Editing a nanobody against a Vibrio lytic transglycosylase

The target, a lytic transglycosylase from Vibrio: MSMLRKIVLTLSLFSSVALANSHKQIYEDVEQKHNIPKEVLYALALTETGITTDEGQFMPWSYTLNWRGISYRFNSKSSACESLEWILTVSNAVDIGETQLHWKYHNKATGSACDYFDRDIAINRSAEVMNDCYKKHSNWIKAAGCYHRPAGGELAKIYEMKYLTHLKNVLNQEW

The starting binder, a nanobody: DVQLQASGGGSVQAGGSLRLSCVASQNVSSFDTLGWYRQVPGSQRERVALILYDFTRYAGSVEGRFTISRDNAKNSIYLQMNNLKPEDSAVYYCRASDSDVYWGQGTQVTVSS

Backbone model:
């Protein structure tokens, strides 16, 4: 009885580690390519789309839209893309993907709005935007505010406080 | 015009130690990010150690063996490298950034078996 339970428990744990490692790999790749700390980008994604999974893991969510202040989360790219395509018939003021790229400002950097549901495309673009903001502000926390609200102001400062909380959490944990 | 001057490289046997130094032409407290990178010929520079605000981060291959630090009074950052291995052989570059990125000229570390 006790030996069978130990074997079952051992087998059920290894898949969670593999999934967590693959989710973060893109941030290491983008750090290398864009010369931006991976922790800075991951904290941005957590600030924008962080959700606690059924397994208890806090992580970003790729298939996310925000339109008129309401967040919509989808289980697939195809369903997210269908909703996005409808929104775009009436508005370009929509945040797309894991890092919530605002379509009005980022529509010339890609061929299709649905591309921003692809993690490699979205996170690479977000690194470019964060680096541009960093050049303006010389501070990653203010760069995150600039990312969220290029015009600045009180809403950017509120976002900066949320971002700082996530950045501290990311910097305090094992990668 | 920021200048970073790296030094302290050299040759050691495996298991040895080295301390790298990087002196900045301005106060190191003015930089948001400080780090050490390394490069072997034919490869990209890889991050070895980082100071971001009050936090330090390390590459997994060096964690527990290397320590990054700074001395604001001397405008310097350091990399203490203990228990060196042949795979640690590389040119080591210090890096600092504010809105721009600045690199040191590099210092060679060679670890023999």
């Amino acid at each position: 009885m006790s030996m069978l339970r130990k074997i079952v428990l051992t087998l059920s744990l290894f898949s969670s580690v593999a999934l967590a490692n693959s989710h973060k790999q893109i941030y290491e790749d983008v750090e290398q390519k864009h010369n931006i700390p991976k922790e800075v980008l991951y904290a941005l994604a957590l600030t924008e789309t962080g959700i606690t999974t059924d397994e208890g893991q806090f992580m970003p969510w790729s298939y996310t839209l925000n339109w008129r202040g309401i967040s919509y989360r989808f289980n697939s790219k195809s369903s997210a893309c269908e909703s996005l395509e409808w929104i775009l018939t009436v508005s370009n003021a929509v945040d797309i993907g894991e890092t919530q790229l605002h379509w009005k400002y980022h529509n010339k950097a890609t061929g299709s709005a649905c591309d921003y549901f692809d993690r490699d495309i979205a996170i690479n673009r977000s690194a470019e935007v964060m680096n541009d903001c960093y050049k303006k502000h010389s501070n990653w926390i203010k760069a995150a505010g600039c990312y969220h609200r290029p015009a600045g102001g009180e809403l950017a400062k509120i976002y900066e406080m949320k971002y700082l909380t996530h950045l501290k959490n990311v910097l305090n944990q094992e990668w | 015009d920021v200048q970073l001057q790296a030094s302290g490289g050299g040759s050691v046997q495996a298991g040895g130690s080295l301390r790298l130094s990087c002196v900045a032409s301005q106060n190191v407290s003015s930089f948001d990010t400080l780090g050490w990178y390394r490069q072997v010929p034919g490869s990209q520079r890889e991050r070895v150690a980082l100071i971001l605000y009050d936090f330090t981060r390390y590459a997994g291959s060096v964690e527990g063996r290397f320590t990054i630090s700074r001395d604001n009074a001397k405008n310097s950052i350091y990399l203490q490298m203990n228990n060196l291995k042949p795979e640690d052989s590389a040119v080591y570059y210090c890096r600092a950034s504010d809105s721009d990125v600045y690199w040191g000229q590099g210092t060679q570390v060679t670890v023999s078996s």

The site is largely helical and takes in target residues around Glu39, Tyr134 and Leu171. Numbering runs sequentially along each chain and follows no antibody scheme. All structures and binding changes here are computed, and none has been checked by measurement. Each mutant is made from the best design so far, the template, and compared with it.

Are Leu52Asp and Phe55Arg predicted to be tolerated without loss of affinity? No, much affinity is lost. In the template these CDR2 residues both rest against target Leu171, and Phe55 also lies on Lys168 and Asn172. The mutant has no reliable pose, plausibly because charged groups make poor partners for a leucine.

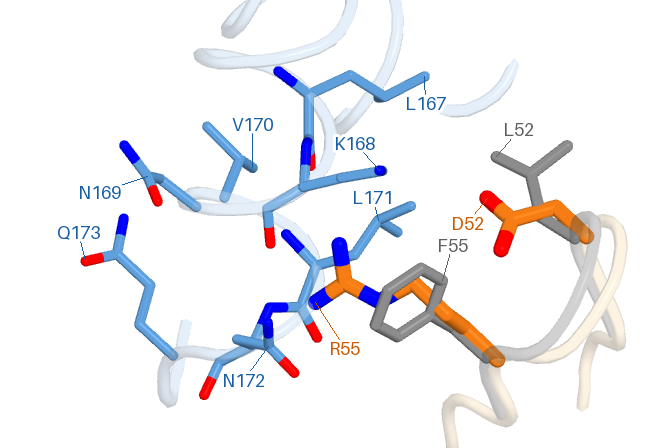
Leu52Asp and Phe55Arg, laid onto the template's pose near target Lys168, Leu171 and Asn172, with old side chains gray, new ones orange and target residues blue. Each close-up shows one of several predicted models, with close polar atoms joined by dashes; only those that persist from model to model count as bonds in the text.

Do Ser97Glu and Asp98Ile favour binding or disfavour it? They are predicted to disfavour it. Both CDR3 residues hydrogen-bond to target Tyr134 in the template, Asp98 through its backbone. The mutant cannot be placed with confidence, though glutamate may be too long to stand in for serine.

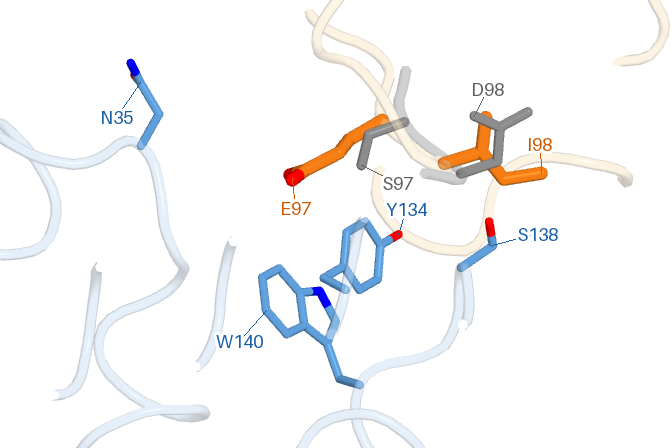
Ser97Glu and Asp98Ile with target Asn35, Tyr134 and Trp140.

Is the Thr33Asn, Asp98Ala mutant a stronger binder than the template? No, it is modelled as weaker. Ala98 keeps the backbone bond to target Tyr134, but in CDR1 a hydrogen bond to Trp140 gives way to glancing contact with Pro37 and Trp140. Binder Glu63 also nears the like-charged target Glu174. Which change matters is unresolved.

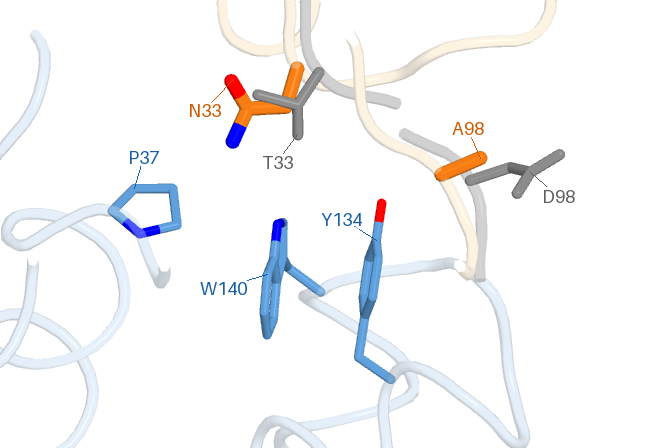
Thr33Asn and Asp98Ala with target Pro37, Tyr134 and Trp140.

Is predicted binding lower or higher after Tyr53Asp and Phe55Arg? Much lower. The template's Tyr53 bonds to the backbone of target Trp140 and leans on Ile141, while Phe55 covers Leu171. No dependable pose emerges, and stripping these rings from CDR2 probably costs nonpolar contact.

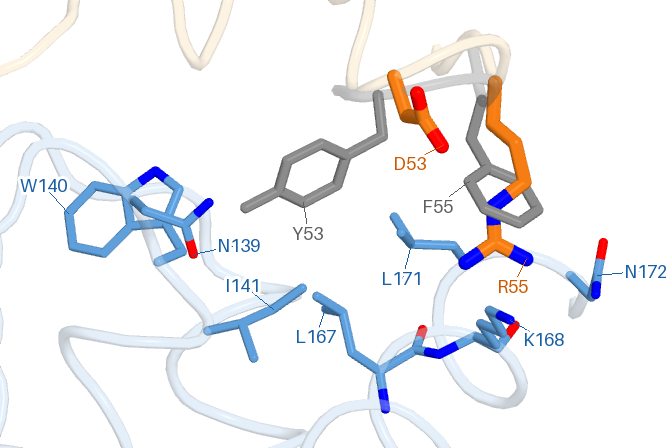
Tyr53Asp and Phe55Arg, laid onto the template's pose near target Trp140, Ile141 and Leu171.

What happens to binding with Asp32Glu and Arg95Glu? It is expected to go down. In the template, Asp32 of CDR1 sits against target Tyr134 and hydrogen-bonds to it and to the Trp140 backbone, while Arg95 of CDR3 only brushes Asn35. The mutant's pose is uncertain, so either the longer acid or the charge reversal could be responsible.

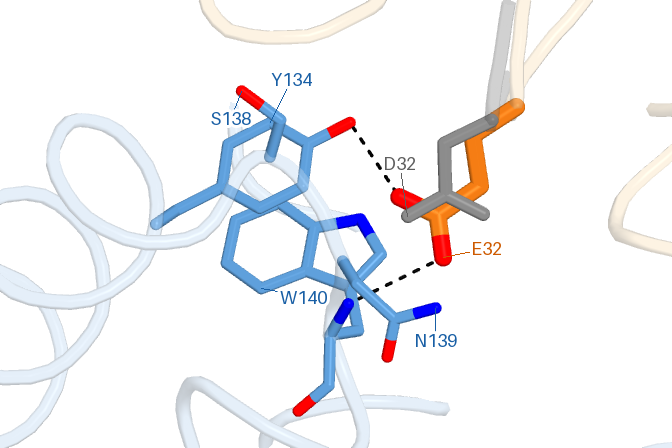
Asp32Glu with target Tyr134 and Trp140.

True or false: Asp32Tyr and Ser97Thr change predicted binding very little. False; it deteriorates sharply. Both original side chains hydrogen-bond to target Tyr134, and the mutant finds no convincing pose. A ring and an added methyl group may crowd a spot suited to small polar residues.

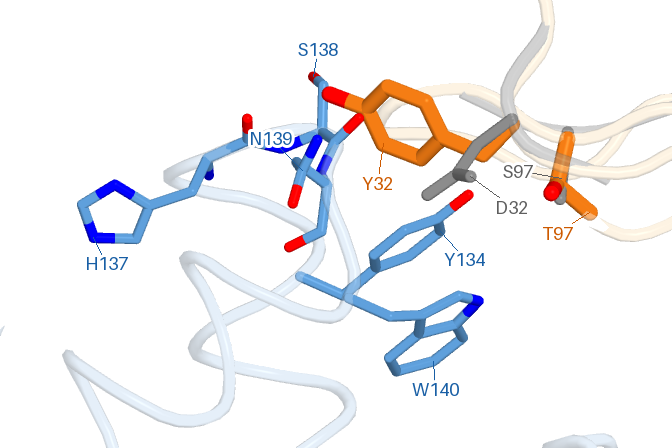
Asp32Tyr and Ser97Thr, laid onto the template's pose near target Tyr134 and Trp140.

Are Asp98Arg and Val101Pro tolerated without loss of predicted affinity? Yes, and it even improves greatly. Arg98 keeps the backbone bond to target Tyr134, and binder Ser97 gains one to the same residue. Val101 only grazed target Asn35, and Pro101 makes no lasting contact. Proline may steady CDR3, but neither edit is tested alone. This mutant becomes the template.

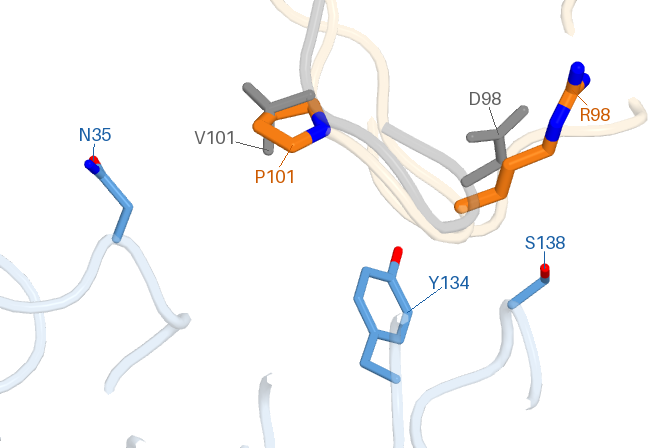
Asp98Arg and Val101Pro with target Asn35, Tyr134 and Ser138.

Do Asp32Trp and Phe55Val favour or disfavour binding in the model? They strongly disfavour it. A bulky ring replaces the acid bonded to target Tyr134 and Trp140, and a short branch replaces the ring spanning Lys168, Leu171 and Asn172. No trustworthy pose results, perhaps from crowding at one spot and lost cover at the other.

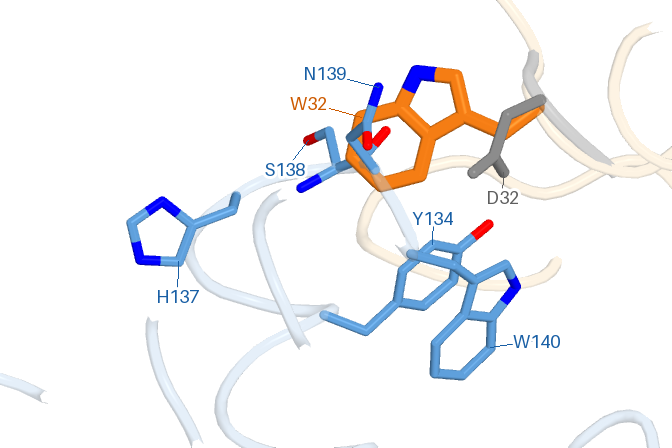
Asp32Trp, laid onto the template's pose near target Tyr134 and Trp140.

Is the Asp32Asn, Thr33Ile mutant predicted to bind more strongly than the template? No, far more weakly. Both original residues hydrogen-bond to target Tyr134 and Trp140, and the mutant has no settled pose. Asparagine keeps aspartate's shape, so the lost charge or the larger isoleucine may be the trouble.

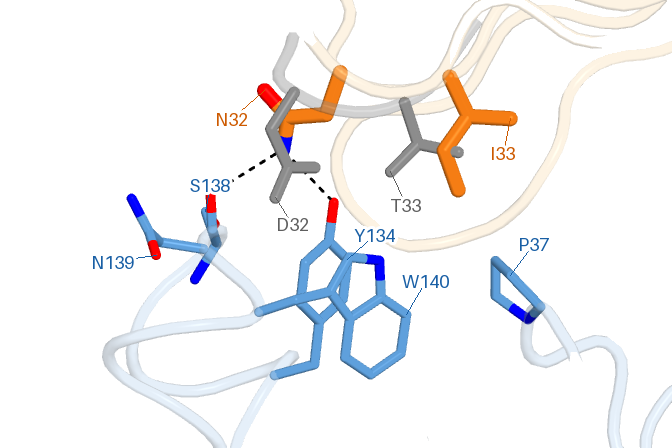
Asp32Asn and Thr33Ile with target Pro37, Tyr134 and Trp140.

Is binding lower or higher after Asp32Ala and Arg98His? It is computed to be much lower. Ala32 still touches target Tyr134, but the hydrogen bonds of Asp32 are gone. His98 keeps the backbone bond to Tyr134 and adds contact with Ser138, while binder Asp100 loses a salt bridge to target Lys135. Packing alone seems insufficient at position 32.

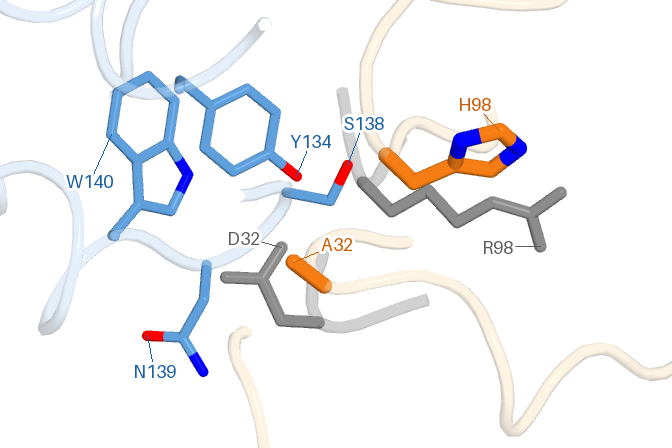
Asp32Ala and Arg98His with target Tyr134, Ser138 and Trp140.

What happens to binding with Asp32Val and Ser97Tyr? It is predicted to fall steeply. Val32 rests on target Tyr134 without hydrogen bonding, and Tyr97 gives up serine's bonds, merely skimming Asn35 and Tyr134. Binder Arg95 settles against target Asn35, while binder Gln44 stops packing against target Gln32. The lost polar links to Tyr134 are the likeliest cause.

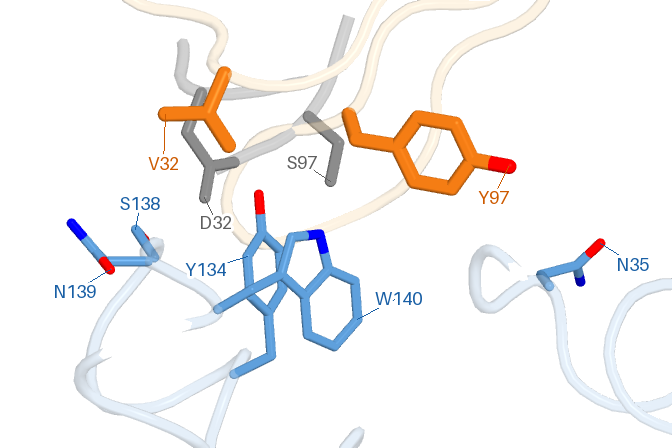
Asp32Val and Ser97Tyr with target Asn35, Tyr134 and Trp140.

True or false: Thr33Gln and Arg98Tyr leave modelled binding nearly unchanged. False; it deteriorates badly. Gln33 and Tyr98 lie against target Pro37 and Ser138 respectively, and the bonds from these positions to Tyr134 and Trp140 vanish. Binder Asp32, Tyr53 and Ser97 also lose hydrogen bonds, suggesting that the new side chains displace the loops.

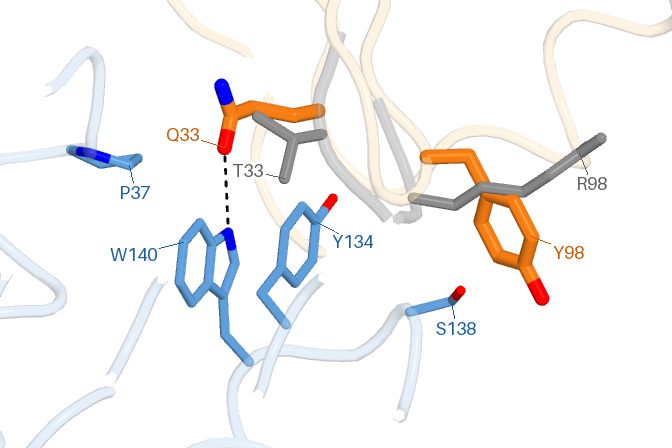
Thr33Gln and Arg98Tyr with target Pro37, Tyr134, Ser138 and Trp140.

Are Arg98Asn and Asp100Gly tolerated without loss of affinity? Yes, predicted affinity is about the same, and the template stays. Asn98 holds the backbone bond to target Tyr134 and adds one to Ser138, while Gly100 gives up the salt bridge to Lys135. Either the changes cancel, or neither the arginine nor the bridge matters much.

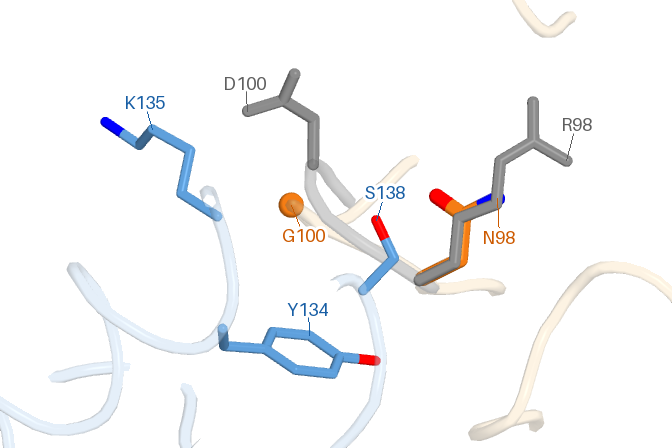
Arg98Asn and Asp100Gly with target Tyr134, Lys135 and Ser138.

Do Phe55Tyr and Asp100Gln favour binding or disfavour it? The prediction is that they favour it. Tyr55 covers target Lys168, Leu171 and Asn172 as phenylalanine did, and binder Tyr53 now reaches Leu167. Gln100 drops the bridge to Lys135 and only grazes Tyr134. Fuller CDR2 packing may explain the gain, though the edits are not separated. Both join the template.

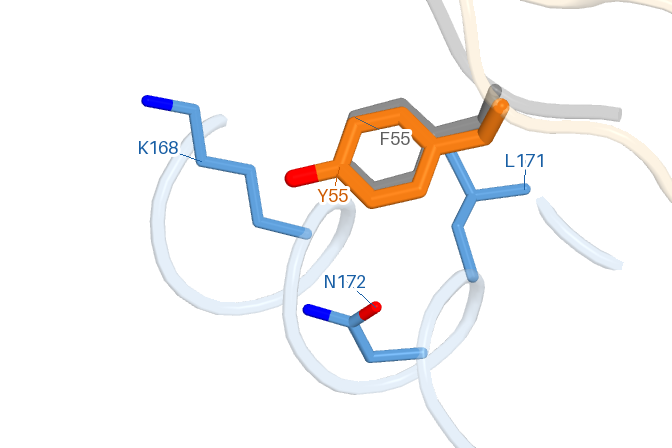
Phe55Tyr with target Lys168, Leu171 and Asn172.

Is the Arg57Thr, Arg98Tyr mutant a stronger binder than the template? No, it is predicted to be far weaker, with no credible pose. The template's Arg57, in CDR2, forms a salt bridge with target Glu39, bonds to the backbone of Leu171 and Gln173, and lies along Leu171. Threonine lacks that reach and charge. Arg98 makes only light contact in this template, but Tyr98 appeared in an earlier losing mutant and may contribute.

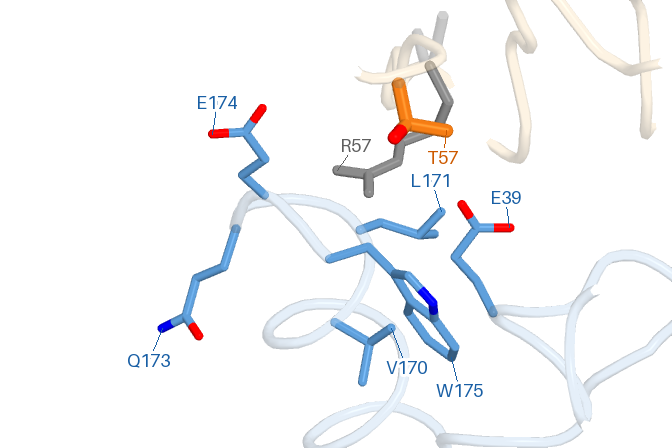
Arg57Thr with target Glu39, Leu171 and Gln173.

Is predicted binding lower or higher after Thr33Gly and Ser99Gly? Higher, and both edits are kept. Gly33 gives up the bond to target Trp140. Gly99 trades serine's contacts with Lys135 and Ser138 for a backbone bond to Tyr134. Binder Asp32 loses its bond to the Trp140 backbone, and Ser97 its backbone bond to Tyr134. These contacts do not explain the gain, though glycines may let the loops settle more easily.

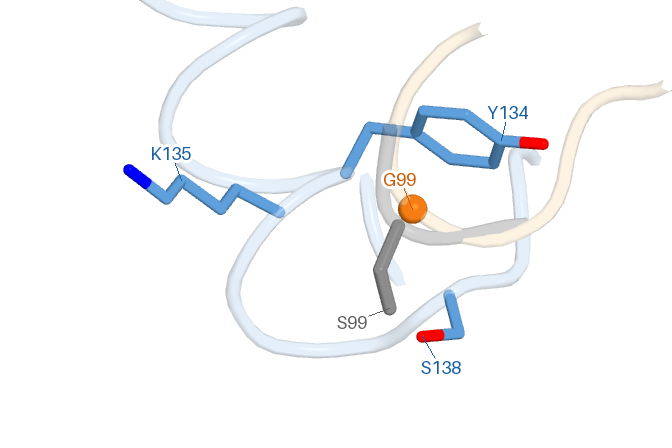
Ser99Gly with target Tyr134, Lys135 and Ser138.

The best design overall carries Thr33Gly, Phe55Tyr, Asp98Arg, Ser99Gly, Asp100Gln and Val101Pro. It has a confidently modelled interface and is predicted to bind far better than the start.

Its sequence: DVQLQASGGGSVQAGGSLRLSCVASQNVSSFDGLGWYRQVPGSQRERVALILYDYTRYAGSVEGRFTISRDNAKNSIYLQMNNLKPEDSAVYYCRASRGQPYWGQGTQVTVSS

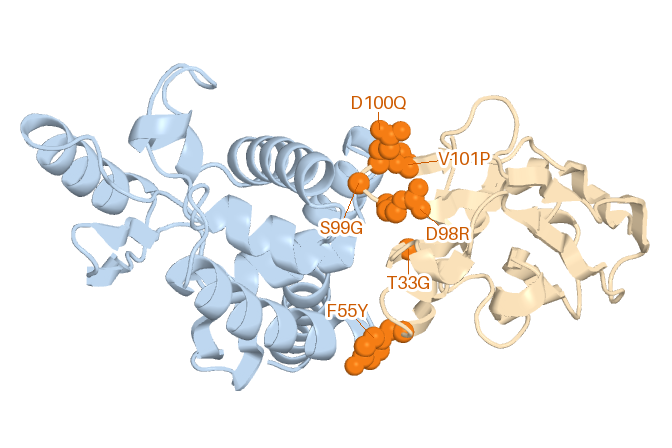
The final complex, with the target pale blue, the binder pale orange and side chains that differ from the start as orange spheres.

Because every edit came paired, the lessons for single positions are inferences. Around target Tyr134, the predictions favour small polar side chains, binder Asp32 and Ser97, supported by backbone bonds from positions 98 and 99. Every mutant replacing Asp32 or Ser97 fares worse. Glycine suits positions 33 and 99, and proline suits 101, where it lies against target Asn35 in the final model.

Over target Ile141, Leu167 and Leu171, the predictions favour nonpolar and aromatic cover from binder Leu52, Tyr53 and Tyr55. The target's acids call for long, positive side chains, with binder Arg57 meeting Glu39 and framework Arg47, never edited, meeting Glu31 and Glu39. The salt bridge to target Lys135 and the bond from binder position 33 to Trp140 appear dispensable. The predictions argue against charges at binder positions 52, 53 and 55, side chains larger than threonine at 33, rings at 32, 97 and 98, and shortening Arg57.